The target is a DUF2283 domain-containing protein from Pseudomonadota, or possibly one domain of it.

Target sequence: MTRPTVTYDPEVDAAYIRFSTGKVEESEEVAAGIVLDYDEEGRIVGMEVLNAREHLPPDVLEQAA

Starting nanobody sequence: EVQLVESGGGLVQPGGSLTLSCAASGFTLSGNVVAWYRQAPGKKRELVAGIGPRILTKYMDSVKGRFTISRDNAKNSVYLQMNSLRAEDTAVYYCATLVHPDDDDDDGPLKRLWGQGTLVTVSS

Predicted structure:
């Protein structure tokens, strides 16, 4: 079972949380600076976050490799 | 070998436009945050614009409304459209993204991969 992964670019202050390695079919900005990615079946497979220091807890950003 | 290659720089008059390109080889950009930076002579390199893995974008204040970052995953490329150029935009422009170093380090820290830069000169 794949665990979610976090990629964080501290210079851009942008994070990407992947819930699945599946293909992204559609993306939707659900709030300013927050995008959900969906697969072909409409399931959430990823999340893009701008201004990540303001939207995500520091311990989530520390997971970023 | 992974690489980023910038192109599209040149000499342009104030008020003019240029499109910069950033092409990746040896890896796929579609899952990456990609950013454009610039460095003018005697100044520190500064972030100009960034684009998320899919659609999110960010710009420094002085370029908002004039510059647009975009991506074309079919061409494995990211672009910076620069309009209404000013003399202060004169700089070497670099694209960059975070990558794992050289294939053999799945758990190692990400490192910023830089292109070689492309010179933009805005002058009458």
């Amino acid at each position: 079972m794949t665990r979610p992964t976090v990629t964080y670019d501290p210079e851009v202050d942008a994070a990407y949380i992947r819930f699945s390695t599946g293909k992204v079919e559609e993306s939707e900005e659900v709030a300013a600076g927050i995008v959900l990615d969906y697969d072909e079946e409409g399931r959430i497979v990823g999340m893009e976050v701008l201004n990540a220091r303001e939207h995500l807890p520091p311990d989530v950003l520390e997971q970023a490799a | 070998e992974v690489q980023l290659v910038e192109s599209g720089g040149g000499l342009v008059q104030p008020g003019g436009s240029l499109t910069l390109s950033c092409a990746a080889s040896g890896f796929t950009l579609s899952g990456n945050v990609v950013a454009w930076y610039r460095q003018a002579p005697g100044k520190k390199r500064e972030l100009v614009a960034g684009i998320g893995p899919r659609i999110l974008t960010k710009y420094m204040d002085s370029v908002k409304g004039r510059f647009t970052i975009s991506r074309d995953n079919a061409k494995n490329s990211v672009y910076l459209q620069m309009n209404s150029l000013r003399a202060e935009d004169t700089a070497v422009y670099y694209c960059a993204t975070l990558v794992h170093p050289d294939d053999d380090d799945d758990d190692g820290p990400l490192k910023r991969l830089w292109g070689q830069g492309t010179l933009v000169t805005v002058s009458s």

The site spans several target strands and loops, mixing acidic residues (Asp9, Glu11, Glu48) with hydrophobic ones (Val12, Val35, Leu50). Residues are numbered sequentially along each chain, not by an antibody scheme. Every structure and every verdict on binding here comes from computation rather than measurement. Each candidate is made from, and compared with, the parent sequence, meaning the best design so far.

## Candidate 1: Leu56Ile, Arg112Lys

In the binder's CDR2, Leu56 rests against target Gly33, Val35, Glu48, Val49 and Leu50, while Arg112 in CDR3 forms salt bridges with target Asp9 and Glu11. Changing them to isoleucine and lysine is predicted to impair binding severely. No reliable complex emerges to explain why, but even conservative changes alter branching and reach.

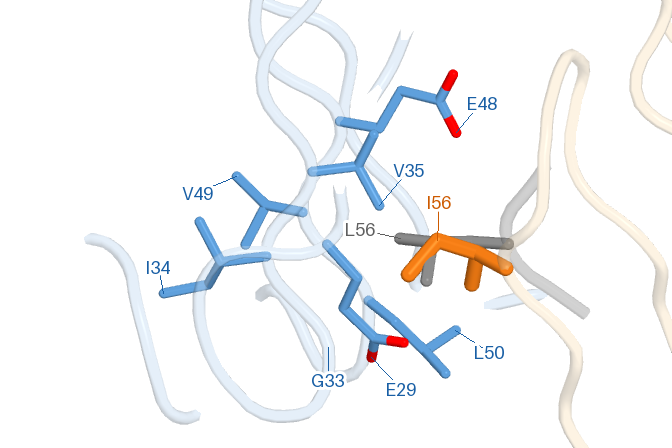
Leu56Ile near target Val35, Glu48 and Leu50, with the old side chain gray, the new one orange and target residues blue. Throughout, dashed lines are the polar contacts of just the one model drawn; the description keeps to bonds found in a majority of the models.

## Candidate 2: Thr57Phe, Arg112Lys

The lysine opposite target Asp9 and Glu11 now comes with a phenylalanine replacing Thr57, which only grazes target Leu50. This candidate is expected to be a much weaker binder, and its placement is uncertain. Suspicion falls on the shared Arg112Lys, although neither candidate isolates it.

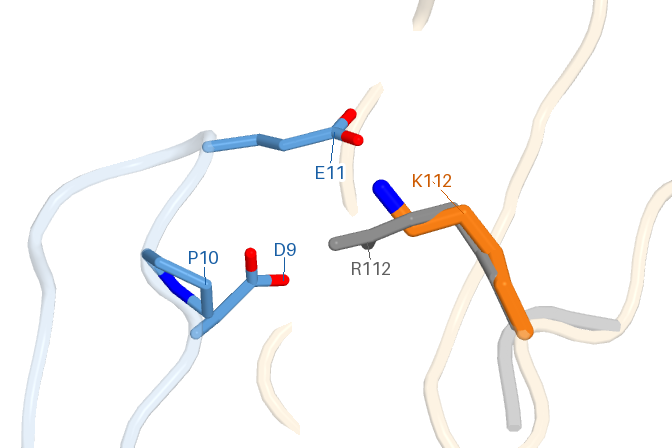
Arg112Lys, overlaid on the parent's pose, beside target Asp9 and Glu11.

## Candidate 3: Arg54Gln, Leu56Tyr, Lys58Val

Binder Arg54 hydrogen-bonds to target Ser27, Leu56 covers the patch around target Val35, and Lys58 bonds to the target's Val12 backbone. Replacing all three is predicted to diminish binding. Gln54 and Val58 lose those bonds, and Tyr56 leaves target Gly33, Val35 and Val49 while reaching Ala14. Any of these losses could contribute.

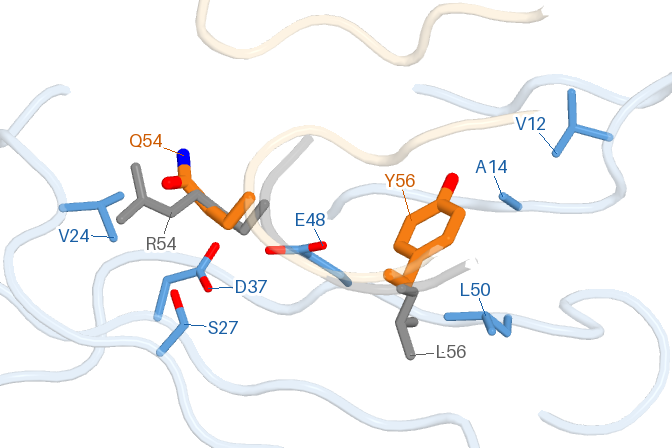
Leu56Tyr and Arg54Gln among target Ala14, Ser27, Glu48 and Leu50.

## Candidate 4: Ala35Arg, Leu98Asp

Charges replace binder Ala35, which brushes target Val12, and Leu98, which lies against target Asp9. The pair is predicted to destabilize the complex greatly. Without a dependable structure, crowding by arginine and repulsion between aspartates remain only plausible causes.

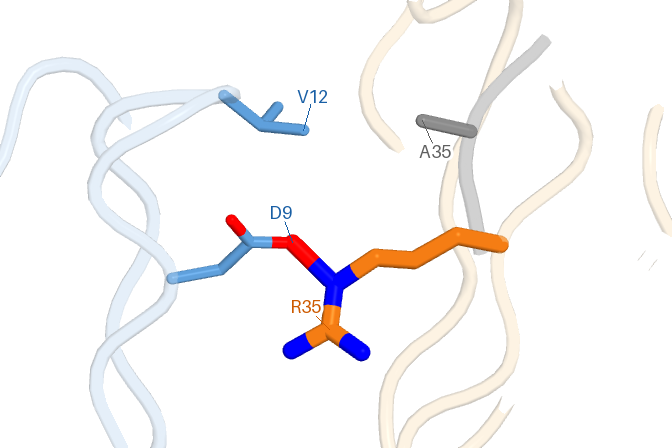
Ala35Arg near target Asp9 and Val12.

## Candidate 5: Gly52Arg, Lys58Arg

Binder Gly52 scarcely meets target Glu48, while Lys58 contacts target Val12 and Leu50. With arginine at both positions, the nanobody is expected to be a far weaker binder. It cannot be placed with confidence; perhaps the glycine's position has no room for a long side chain.

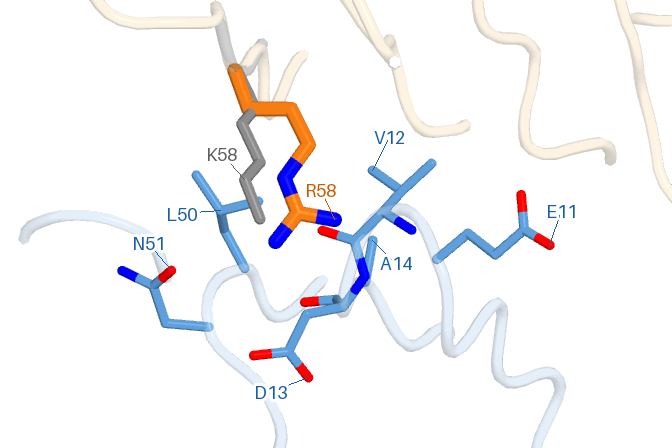
Lys58Arg, overlaid on the parent's pose, near target Val12, Leu50 and Asn51.

## Candidate 6: Arg54Asp, Lys58Arg, Leu110Arg

Binder Arg54 touches target Val24, Ser27 and Glu48, Lys58 holds the target's Val12 backbone, and Leu110 in CDR3 leans on target Ala65. Together the changes are predicted to improve binding, and this becomes the parent sequence.

Arg110 hydrogen-bonds to the target backbone at Tyr8 and Ala65, and Arg58 adds a bond to target Asn51. Asp54 keeps the bond to target Ser27 but sits near the target's acidic Asp37 and Glu48. The new bonds may outweigh that repulsion.

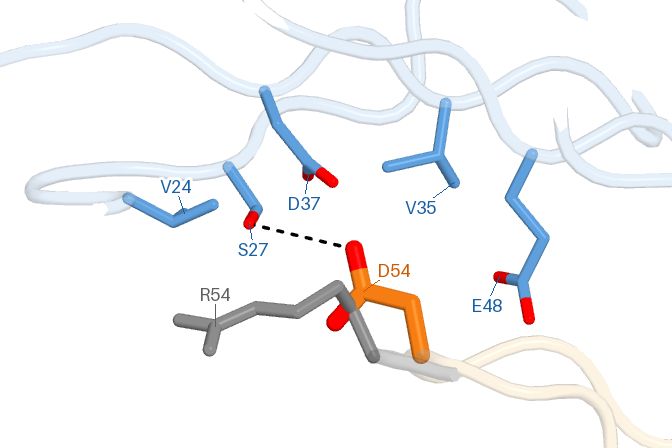
Arg54Asp beside target Ser27, Asp37 and Glu48.

## Candidate 7: Pro53Arg, Asp54Ser, Leu98Asp

Binder Pro53 lies against target Tyr16 and Glu48, Asp54 faces like charges, and Leu98 meets target Asp9. Predicted binding is essentially unchanged, so the parent sequence stays. Arg53 and Ser54 bond to target Thr7 and Asp37 respectively, but Arg53 approaches target Arg18 and Asp98 approaches target Asp9. New bonds and new repulsions may cancel.

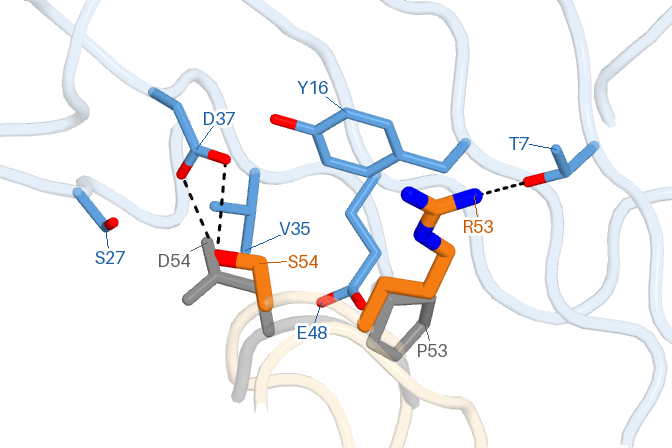
Asp54Ser and Pro53Arg with target Thr7, Tyr16, Asp37 and Glu48.

## Candidate 8: Arg58Ile

Binder Arg58 bonds to the target's Val12 backbone and Asn51, and lies along target Leu50. This single change is predicted to diminish binding sharply, leaving no trustworthy pose. Isoleucine's side chain is shorter and cannot donate hydrogen bonds, which suggests that hydrophobic contact alone is insufficient here.

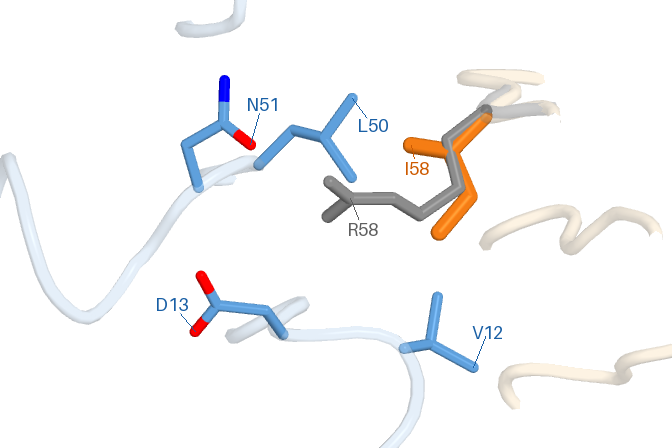
Arg58Ile, overlaid on the parent's pose, near target Val12, Leu50 and Asn51.

## Candidate 9: Leu56Thr, Leu98Asn

Two binder leucines turn polar: Leu56, on target Val35 and Leu50, and Leu98, against target Asp9. A much weaker binder is expected. Its arrangement is unresolved, but the loss of nonpolar packing surface is a reasonable explanation.

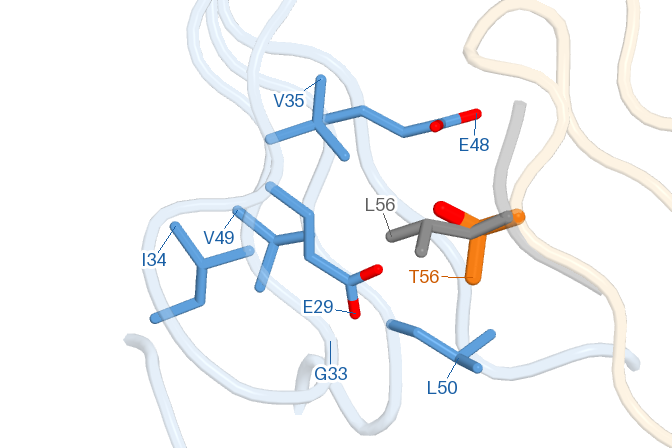
Leu56Thr, overlaid on the parent's pose, by target Val35, Val49 and Leu50.

## Candidate 10: Ile55Leu, Leu56Ile, Arg58Ile

Binder Ile55 and Leu56 both touch target Val35 and make backbone hydrogen bonds with target Glu48, while Arg58 reaches target Val12 and Asn51. The combination is predicted to destabilize the complex severely, and no credible pose results. Arg58Ile does this by itself, so little is learned about the other changes.

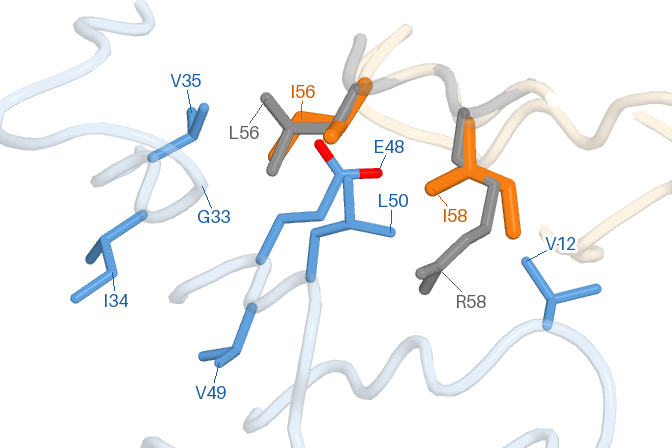
Leu56Ile and Arg58Ile, overlaid on the parent's pose, with target Val12, Val35 and Leu50.

## Candidate 11: Thr57Val, Arg58Val

Valines replace binder Thr57, at the fringe of target Leu50, and Arg58, which bonds to target Val12 and Asn51. This is predicted to impair binding greatly. The contacts cannot be read reliably, but the result fits a need for a long hydrogen-bond donor at position 58.

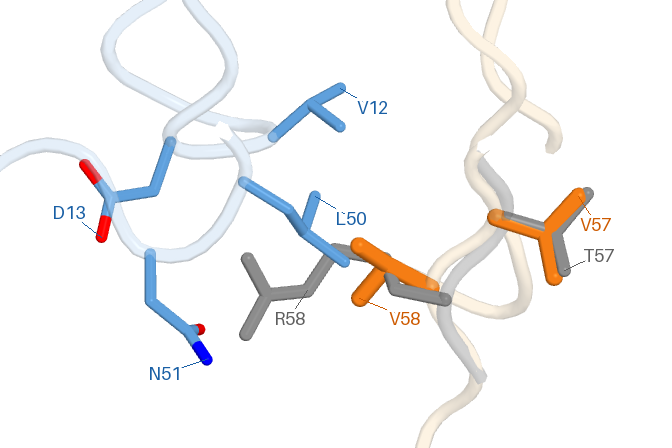
Arg58Val and Thr57Val, overlaid on the parent's pose, near target Val12, Leu50 and Asn51.

## Candidate 12: Pro53Val, Arg58Lys

Binder Pro53 sits against target Tyr16 and Glu48, and Arg58 bonds to target Val12 and Asn51. The two changes are predicted to boost binding, and both enter the parent sequence.

Val53 keeps the packing and adds a backbone hydrogen bond to target Glu48, plausibly because valine has the amide hydrogen that proline lacks. Lys58 retains the bond to target Val12 but not to Asn51, so the latter appears dispensable. Binder Val33 also regains contact with target Ala14.

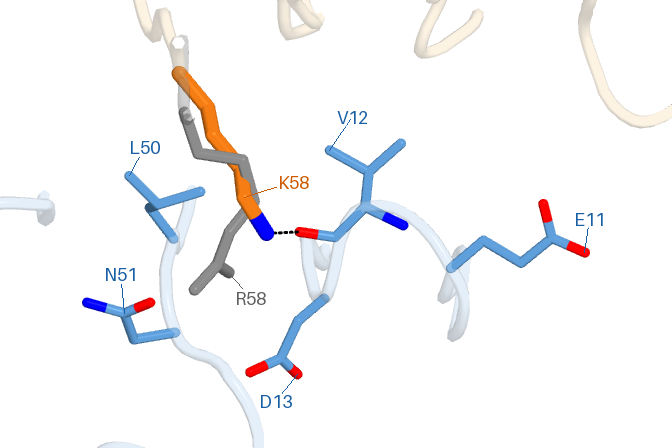
Arg58Lys beside target Val12, Leu50 and Asn51.

## Candidate 13: Asp54Arg

Binder Asp54 touches target Val24 and bonds to target Ser27, close to the target's Asp37 and Glu48. Restoring arginine is predicted to stabilize the complex, and the change is carried forward.

Arg54 keeps those contacts, forms a salt bridge with target Asp37 and reaches target Tyr16, while binder Val53 now meets target Thr7. Turning repulsion into attraction probably explains the gain. A change inherited from a favorable combination can thus be worth retesting alone.

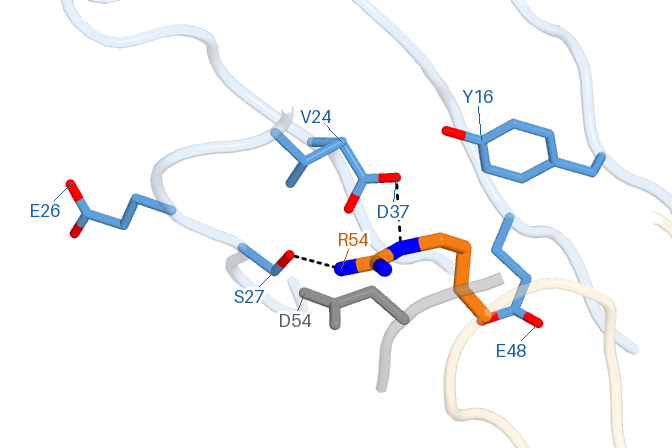
Asp54Arg among target Tyr16, Ser27, Asp37 and Glu48.

## Candidate 14: Arg54Leu, Leu56Val

Binder Arg54 pairs with target Asp37, and Leu56 spans the patch from target Val35 to Leu50. With both shortened, the candidate is expected to be a far weaker binder. Leu54 loses the salt bridge and the bond to target Ser27, and Val56 no longer reaches target Val35 or Val49 or makes its backbone bond to Glu48. Both polar and packing losses likely matter.

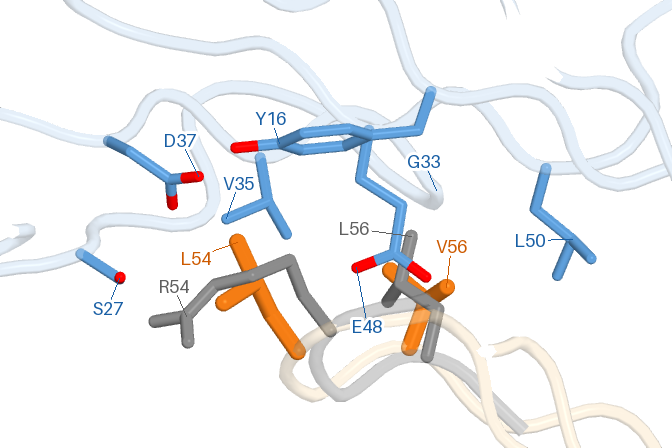
Leu56Val and Arg54Leu with target Ser27, Val35, Asp37 and Glu48.

## Candidate 15: Val53Lys, Arg110Trp

Binder Val53 nestles against target Thr7 and Tyr16, while Arg110 bonds to the target's Tyr8 backbone and touches its Ala65. These changes are predicted to diminish binding greatly. Lys53 loses target Thr7, and Trp110 finds no lasting contact. Either loss could be responsible.

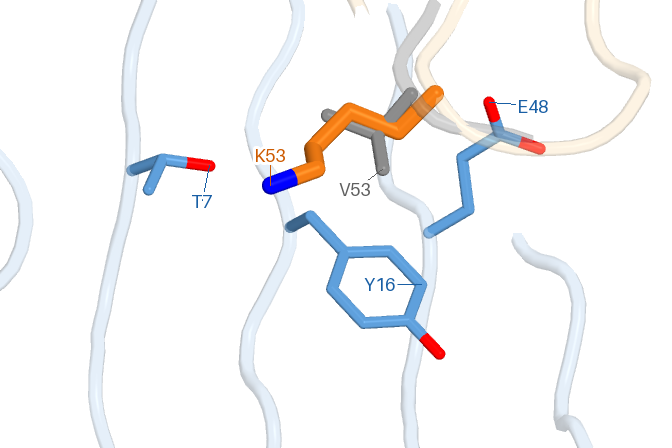
Val53Lys near target Thr7, Tyr16 and Glu48.

## Candidate 16: Val53Ile, Ile55Gly, Arg110Lys

Binder Val53 contacts target Thr7 and Tyr16, Ile55 covers target Val35, and Arg110 holds the target's Tyr8 backbone. The trio is predicted to impair binding. Ile53 preserves valine's contacts, so the likelier causes are Gly55, which has no side chain to pack, and Lys110, which loses arginine's hydrogen bond.

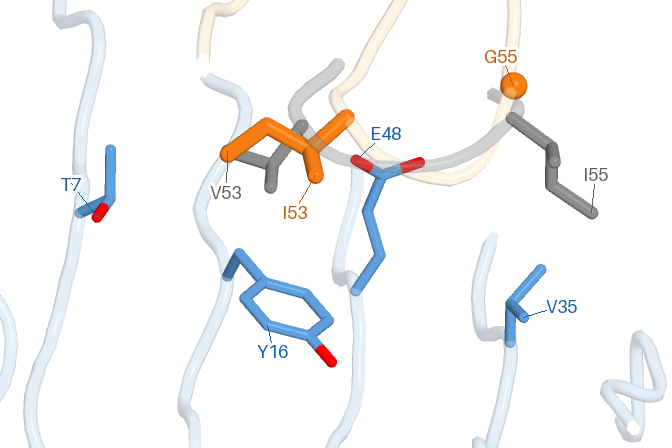
Val53Ile and Ile55Gly with target Thr7, Tyr16, Val35 and Glu48.

## Candidate 17: Arg112His

Binder Arg112 bridges the target's Asp9 and Glu11. With histidine there, a weaker binder is expected. His112 hydrogen-bonds to target Asp9 and still touches Glu11, but both salt bridges disappear. A shorter, mostly neutral side chain seems a poorer match for this acidic pair.

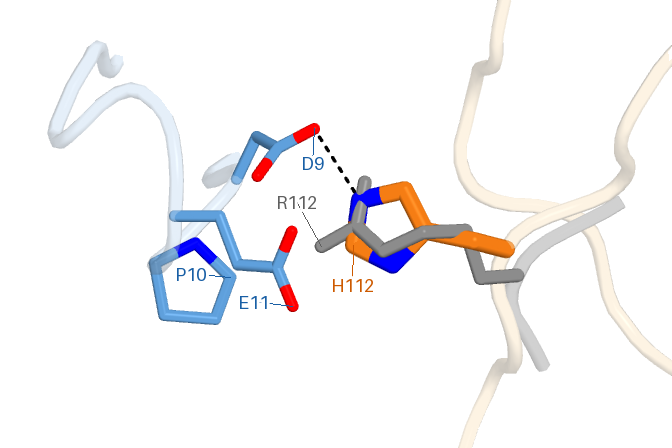
Arg112His beside target Asp9, Pro10 and Glu11.

## Candidate 18: Gly31Ser, Leu98Glu, Arg110Trp

Binder Gly31 skims target Thr7, Leu98 rests on target Asp9, and Arg110 engages target Tyr8 and Ala65. The changes are predicted to destabilize the complex greatly. Ser31 remains peripheral, Glu98 puts negative charge beside target Asp9, and Trp110 bonds to the target backbone at Ala65 instead of Tyr8. Repulsion and the loss of arginine may both contribute.

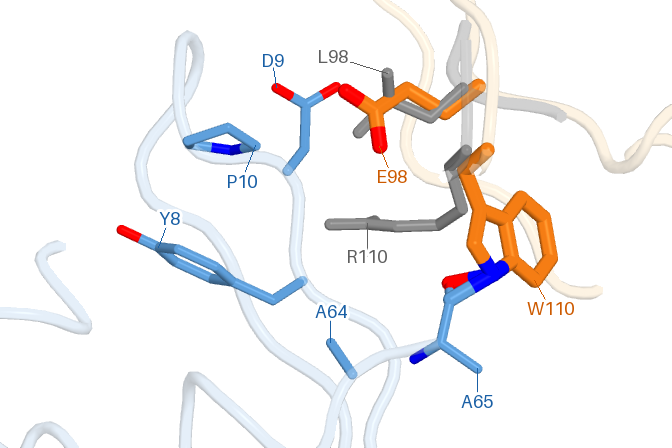
Arg110Trp and Leu98Glu near target Tyr8, Asp9 and Ala65.

## What the predictions favor

The best design is candidate 13, which is expected to be a much stronger binder than the starting nanobody. Since positions 54 and 58 return to their original residues, it differs only by Pro53Val and Leu110Arg, neither of which is tested alone.

Final sequence: EVQLVESGGGLVQPGGSLTLSCAASGFTLSGNVVAWYRQAPGKKRELVAGIGVRILTKYMDSVKGRFTISRDNAKNSVYLQMNSLRAEDTAVYYCATLVHPDDDDDDGPRKRLWGQGTLVTVSS

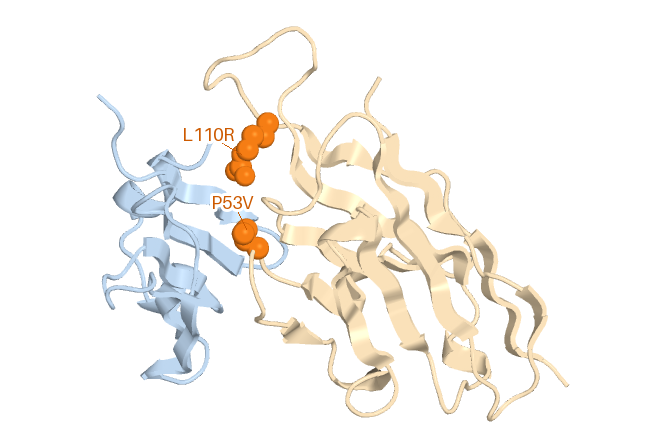
The final complex, with the target pale blue, the binder pale orange and side chains that differ from the start as orange spheres.

The predictions favor a CDR2 whose residues 53 to 56 make backbone hydrogen bonds with target Glu48. Its preferred side chains are a compact hydrophobic one at 53, arginine at 54 for target Ser27 and Asp37, isoleucine at 55 for target Val35, and leucine at 56 for the neighboring hydrophobic patch. Position 58 suits lysine or arginine, both able to reach the target's Val12 backbone.

In CDR3, they favor leucine at 98, arginine at 110 for the target's Tyr8 backbone, and arginine at 112 for target Asp9 and Glu11. Single changes argue against aspartate at 54, isoleucine at 58 and histidine at 112. Combined changes warn, less directly, against replacing Leu56 or Arg110, placing an acid at 98, or putting bulky residues at binder positions 35 and 52.